The surface this binder covers on TrmO, a tRNA methyltransferase from the PVC group of bacteria, is made mostly of loops. They present a tryptophan, several prolines and arginines, and stretches of exposed backbone. The binder is a helical miniprotein of 93 residues that lies across them mainly with its first two helices.

Target sequence: MYYLFPIGKVEITTNTTPRIRIYDTYKDGLLGLENWSHIYVIWWFDANDTPERRSRLQVHPMGNTNNPLTGVFACRSPVRPNLIGLTICKVEKVDPPYIYIDKIDAWPETPVLDIKPVTKRETNLEVHGPVWEPRHRDNPTPQTNKLGTLHQ

Starting binder: EEMSFQEAYYDMNELAEFYGLEKEYKKEQLAMQAIMQEALENGDYDKAYKKIIKRAKKYIKFLEKEDKKIAKKAFKLFKKALKKYLKKLKKKQ

Predicted complex (target, then binder):
């Protein structure tokens, strides 16, 4: 059996500035993070930790039955076997134990599991996806019928 | 099966990207998150509900211009899930 545990949590300051508070036990892990412009924040859908939601393998994305039935690994559904949330955040300031960021789609007090820097390799990809996926609405996966077996 | 707050909130986030409303949503999202953080500190969840709904409605008005049916559904589900979530938090205080 493997475990994950929170290293911190999402907070929003009174000036509406989002930040990640790293618990004191782990704050030494922030050394050098200020040298990165962007990070992955790995967090947990803690309100979805039920057997029913963790056993769900197919959904209509965004709860919209007009979207095709899709495997949870083929979308970013908050219901899935391991309830991992993943967000790329711009680092505004590192002031241990805090990482100040531009925005995050996690709610205040959401557990944070890990932080990793975003490298240039990841940003050099030309990304395509299905038309129902919001970030690929205008950049769908190419259909190569001229090379493929399906001619219609 | 009843939608959790995290599911309803996730759907609101994804719809903003789908319709190109990221900027309009970010302003209201940050406001809603700040209101929630304050409520977690002072325990006034009834006030937080009213303030968060007011902010969400500003975003929903932009979404209605793109797709009224989806906007109404998303707002209805968000309100229901938020009310249940805050009620659970209030009971633990």

All the effects on binding described here, like the structures themselves, come from a prediction model and not from the bench. Each mutant is compared with its parent, the best design so far. Mutations are always in the binder, and target residues are identified as such.

The first mutant makes Y9S and D11N in helix 1. Y9 rests against the target's D105, A106 and W107, and D11 against its M62. The pair is predicted to bind more tightly and becomes the parent. S9 still touches target W107 and now hydrogen-bonds to it, N11 stays on target M62, and the binder's F78 replaces its Y85 beside the tryptophan. A small polar side chain may fit there better than a large ring, though either mutation could be responsible.

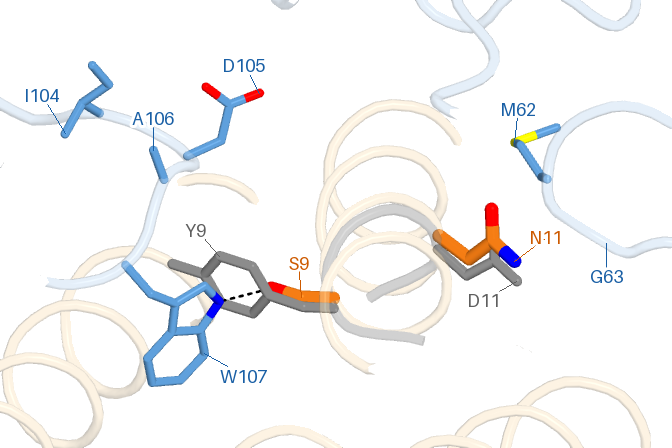
Y9S and D11N near target W107 and M62, with old side chains in gray, new ones in orange and target residues in blue. These views use one predicted model apiece and draw its polar contacts as dashes; a bond that most other predictions lack is treated as absent in the text.

Next come Q6Y in helix 1 and A34F and Q37Y in helix 2. Q6 hydrogen-bonds to the target backbone at D46 and A47, A34 touches target T16, and Q37 bonds to the backbone of target I12. The mutant is predicted to bind more weakly. The rings all find neighbors, and Y6 bonds to target D46 and T110, but the backbone hydrogen bonds disappear. The added bulk apparently cannot replace them.

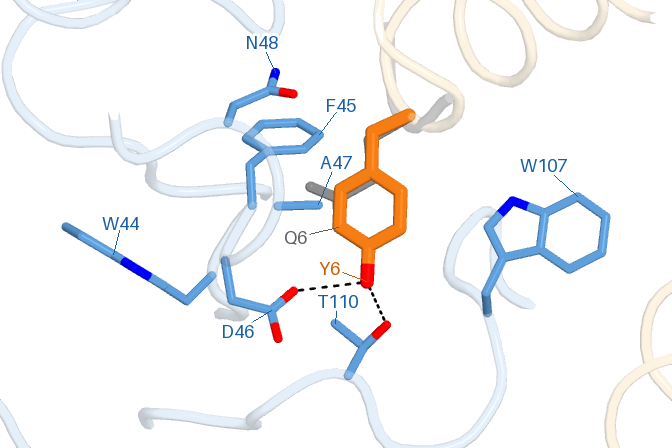
Q6Y among target F45, D46, A47, W107 and T110.

Q6E revisits that glutamine, together with F18E, which replaces a helix 1 ring lying on target M62, W132 and P134. The combination is predicted to be harmless but no improvement, so the parent stays. E6 retains the backbone bonds and adds one to target N48, while E18 forms a salt bridge with target R137. These gains may offset the lost ring packing and the new negative charge near target D46.

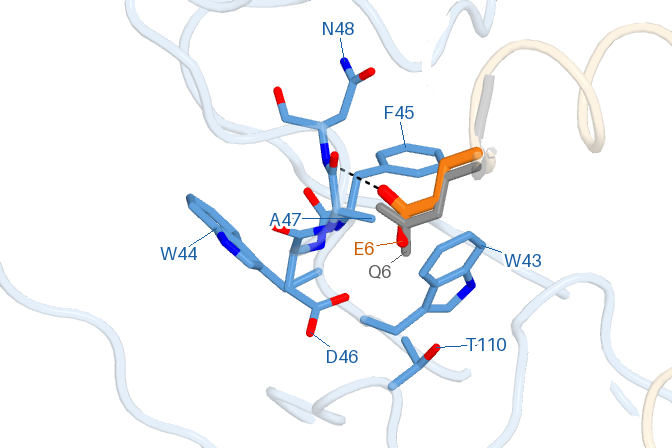
Q6E beside target F45, D46, A47 and N48.

E7D, E17V and Q33N span both main helices. E7 sits on target P78 and V79, E17 pairs with target R135, and Q33 bonds to the target backbone at I104 and A106. Predicted binding is much weaker. D7 picks up target N48 and R53 but leaves its old neighbors, and V17 gives up the salt bridge. N33 keeps its packing but loses both backbone bonds, probably because it is one carbon too short.

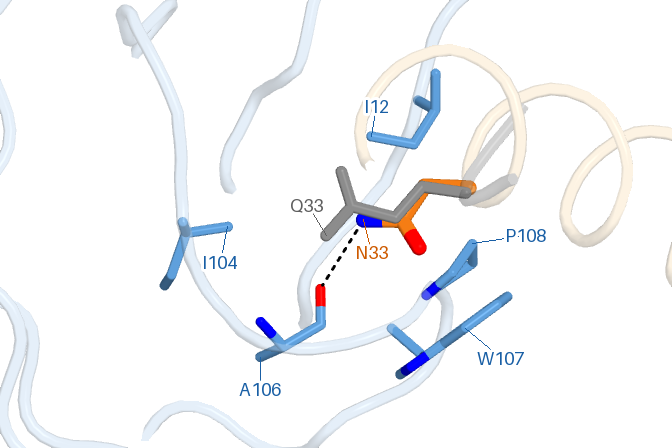
Q33N with target I12, I104, A106, W107 and P108.

Another mutant combines E14Y, A34S and Q37D. E14, in helix 1, touches target M62 and lies between the charges of target E133 and R135; A34 and Q37 meet target T16 and I12. The set is predicted to be harmful. Y14 gains a bond to the backbone of target W132, but S34 only grazes the surface, and D37 loses its backbone bond while bringing an acid near target E109. The helix 2 losses plausibly outweigh the gain.

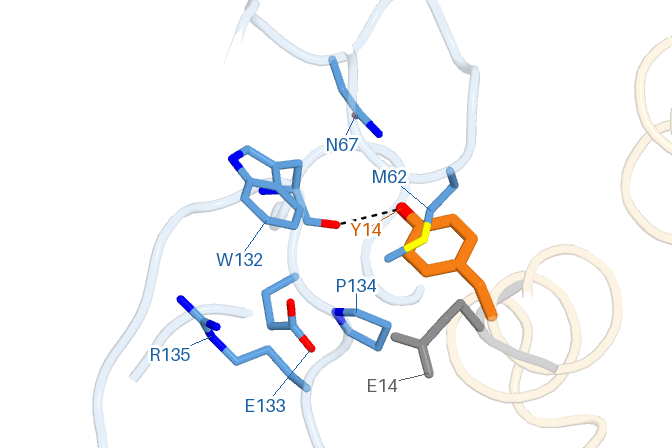
E14Y near target M62, W132, E133, P134 and R135.

Q6D, Y10H and Y85R follow. Q6 holds the target backbone at D46 and A47, Y10 in helix 1 covers target R76, S77 and P78, and Y85 in helix 4 has no lasting contact. This mutant is predicted to bind more tightly, and all three mutations join the parent. D6 preserves the backbone bonds and also touches target P78, despite the like charge of target D46 nearby. H10 covers the same patch without tyrosine's bond to the target R76 backbone, and R85 forms a salt bridge with target D46. A snugger fit of helix 1 may contribute, but no mutation can be credited alone.

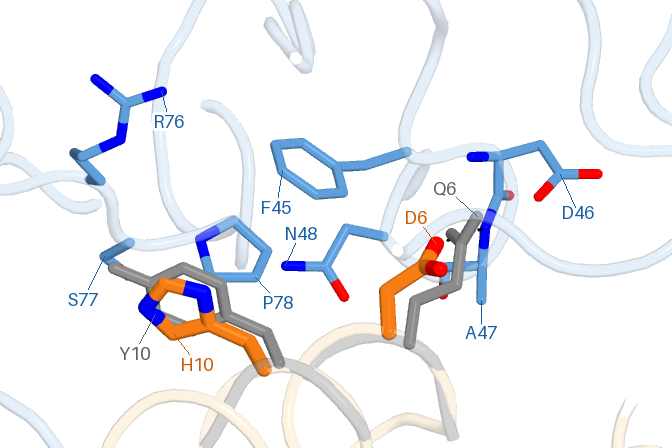
Q6D and Y10H with the target loops spanning F45 to N48 and R76 to P78.

R85F then replaces that arginine, alongside Y19F, at a helix 1 position that just brushes target R137, and E66A, off the interface in helix 3. Predicted binding is essentially unchanged, and the parent is kept. F85 settles against target A47, which suggests that the salt bridge is dispensable or that packing can substitute for it.

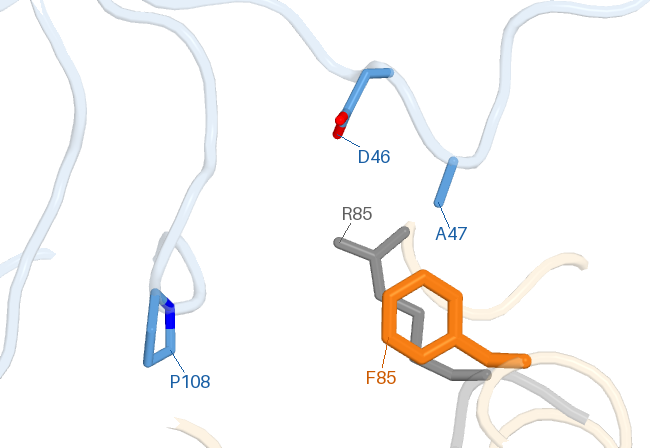
R85F near target D46, A47 and P108.

E14A, A34P and Q37N alter residues that contact target M62, T16 and I12, respectively. Together they are predicted to be very harmful. A14 still reaches the methionine, but N37 misses the backbone bond that glutamine made. P34 shifts its contacts to target I12, T13 and T14, and since proline lacks the amide hydrogen a helix relies on, it may also strain helix 2.

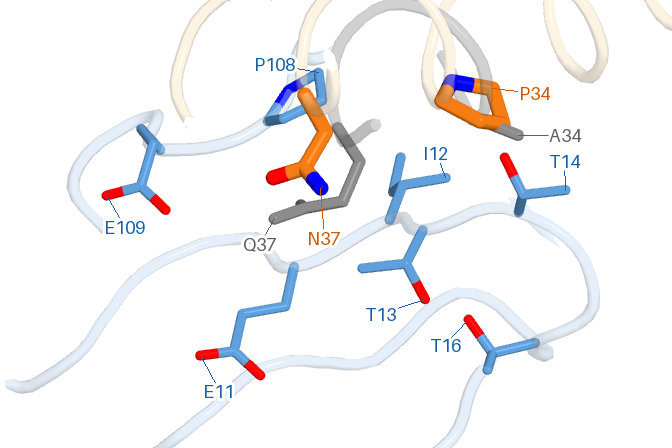
Q37N and A34P facing target I12, T13, T14, T16 and P108.

F5Y and F18D change two helix 1 rings, which lie on target W107 and P134, respectively. The mutant is predicted to bind more weakly. Y5 adds a hydrogen bond to the tryptophan and D18 pairs with target R137, while the binder's E2 and E7 lose hydrogen bonds to target R53 and N48. Since glutamate at position 18 was tolerated in an earlier mutant, the contacts offer no clear culprit.

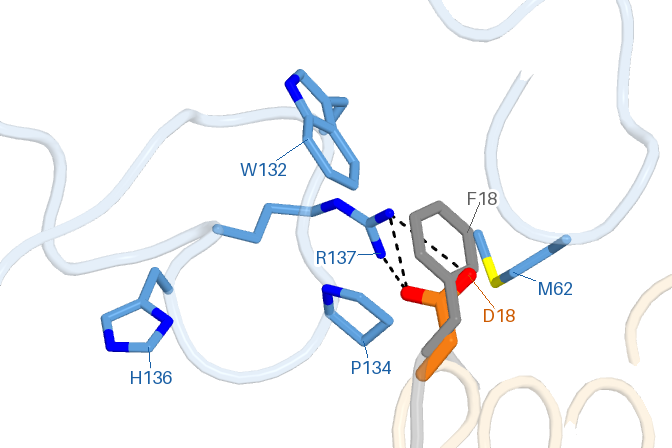
F18D beside target P134 and R137.

The next set is E7H, E14D and I70T. In this parent E7 bonds to target N48, pairs with target R53 and leans on target P78 and V79. E14 touches target M62, and I70 in helix 4 skims target N64. The result is predicted to bind far more weakly. H7 keeps only the proline contact, D14 stays on the methionine, and T70 makes no stable contact. The binder's R85 also loses its salt bridge, but the dismantled network at position 7 seems the likelier cause.

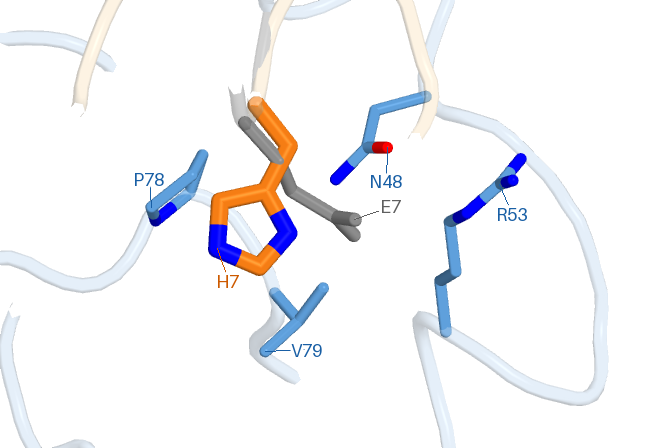
E7H among target N48, R53, P78 and V79.

H10I, A34V and M36V introduce branched side chains. H10 lies along target R76 to P78, A34 on target T16, and M36 on target W107 and P108. The change is predicted to be harmful. Both valines keep their predecessors' contacts, whereas I10 leaves target R76 and S77 and touches target F45 and P78. That loop may prefer a flat ring, and side chains branched so near the backbone also tend to suit helices poorly.

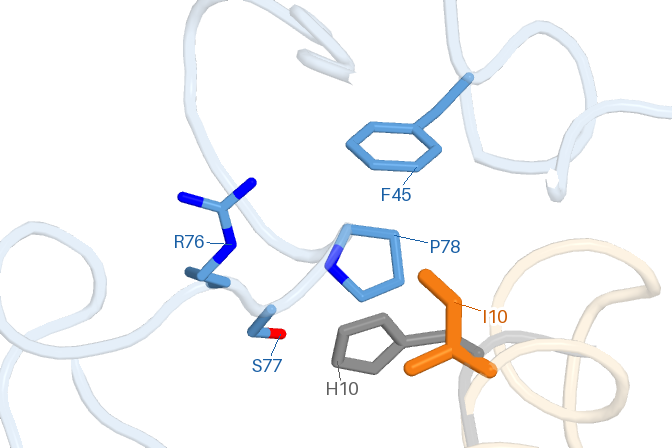
H10I with target F45, R76, S77 and P78.

E17I, K26E and L30F replace the salt-bridge partner of target R135 and two helix 2 residues that touch target K103 and P18. They are predicted to be harmless, with no gain to carry forward. I17 still lies against target P134 and R135, E26 stays by the lysine, and F30 adds target I12. The salt bridge seems optional, perhaps because water competes for exposed charges.

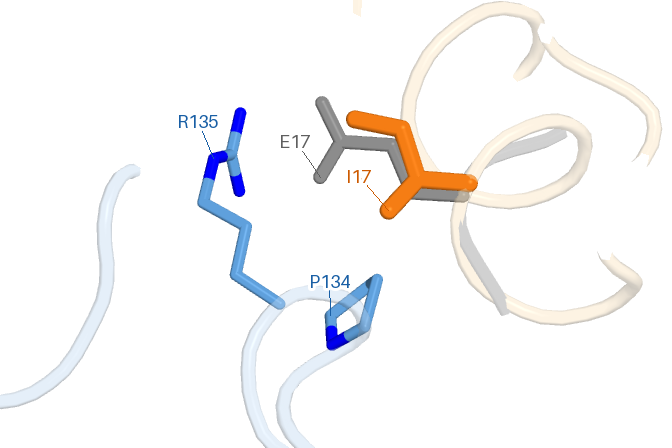
E17I next to target P134 and R135.

S4I, Q33I and E66Q come together next. S4, just before helix 1, bonds to target N48, Q33 holds the target backbone at I104 and A106, and E66 is away from the interface. The mutant is predicted to bind much more weakly, and the model cannot place it reliably, so there are no new contacts to read. Isoleucine's side chain cannot hydrogen-bond, which could matter at position 4, position 33 or both.

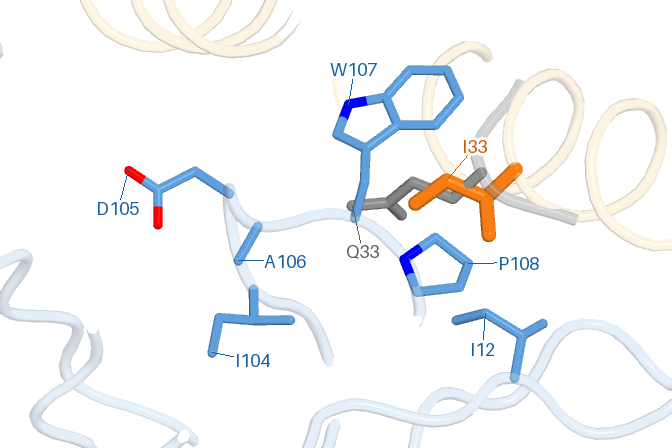
Q33I shown with target I12, I104, A106, W107 and P108.

H10W enlarges the ring on target R76, S77 and P78, while R55Q changes a helix 3 residue with no regular target partner. Predicted binding holds level, and the parent remains. W10 covers the same residues as histidine, supporting the idea that this patch accepts rings of different sizes.

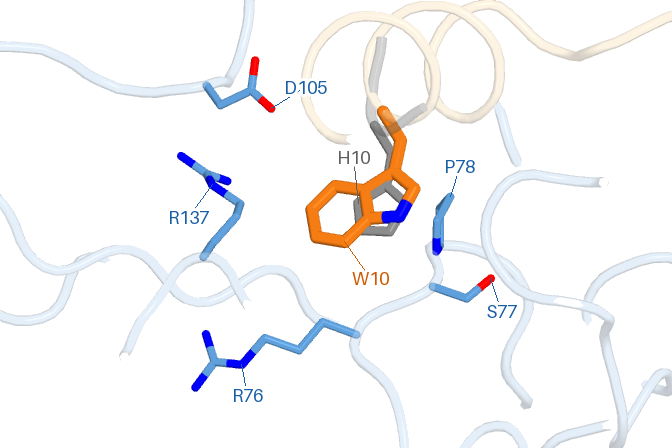
H10W alongside target R76, S77 and P78.

E7L, E14Y and Q37Y replace the glutamate paired with target R53, the glutamate on target M62, and the glutamine bonded to target I12. The combination is predicted to be strongly harmful. L7 touches only target P78, and Y37 packs without a backbone bond. Y14 again bonds to the backbone of target W132, which appears insufficient to compensate.

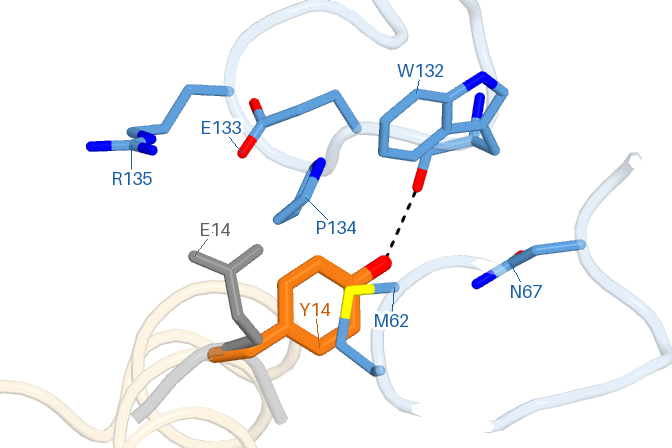
E14Y with target M62, W132 and P134.

The best design therefore carries Q6D, Y9S, Y10H, D11N and Y85R. It has a confidently modelled interface and is predicted to bind much more tightly than the starting binder.

Final binder: EEMSFDEASHNMNELAEFYGLEKEYKKEQLAMQAIMQEALENGDYDKAYKKIIKRAKKYIKFLEKEDKKIAKKAFKLFKKALKKRLKKLKKKQ

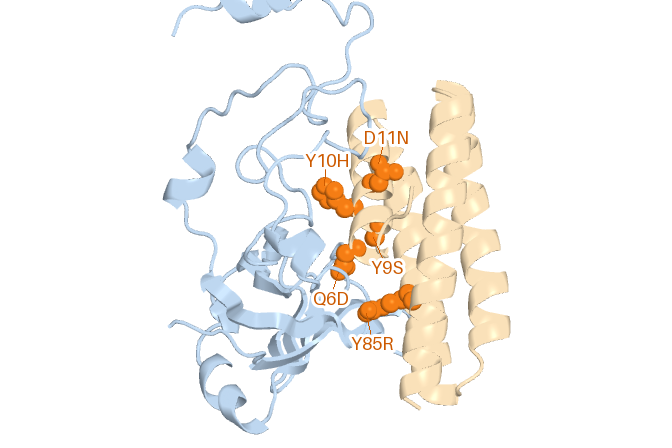
The final complex, with the target in pale blue, the binder in pale orange and the mutated side chains as orange spheres.

Against this target, the predictions favor polar side chains that reach exposed backbone. In helix 2 that means glutamine at position 33, for target I104 and A106, and at 37, for target I12. In helix 1 they favor aspartate at 6, where glutamine and glutamate also hold the target backbone, and glutamate at 7, long enough to span target N48, R53, P78 and V79. A ring suits position 10, and the favored setting for target W107 includes a small serine at 9 among the binder's F5, M32, M36 and F78.

The salt bridges from binder positions 17 and 85 look negotiable. What the predictions discourage is shortening E7, Q33 or Q37, trading them for greasy or aromatic side chains, or replacing the alanine at 34, especially with proline. Because every mutant carries several mutations, these preferences are inferred from recurring patterns, and the clearest is that extra packing does not make up for the hydrogen bonds the two helix 2 glutamines make to the target's backbone.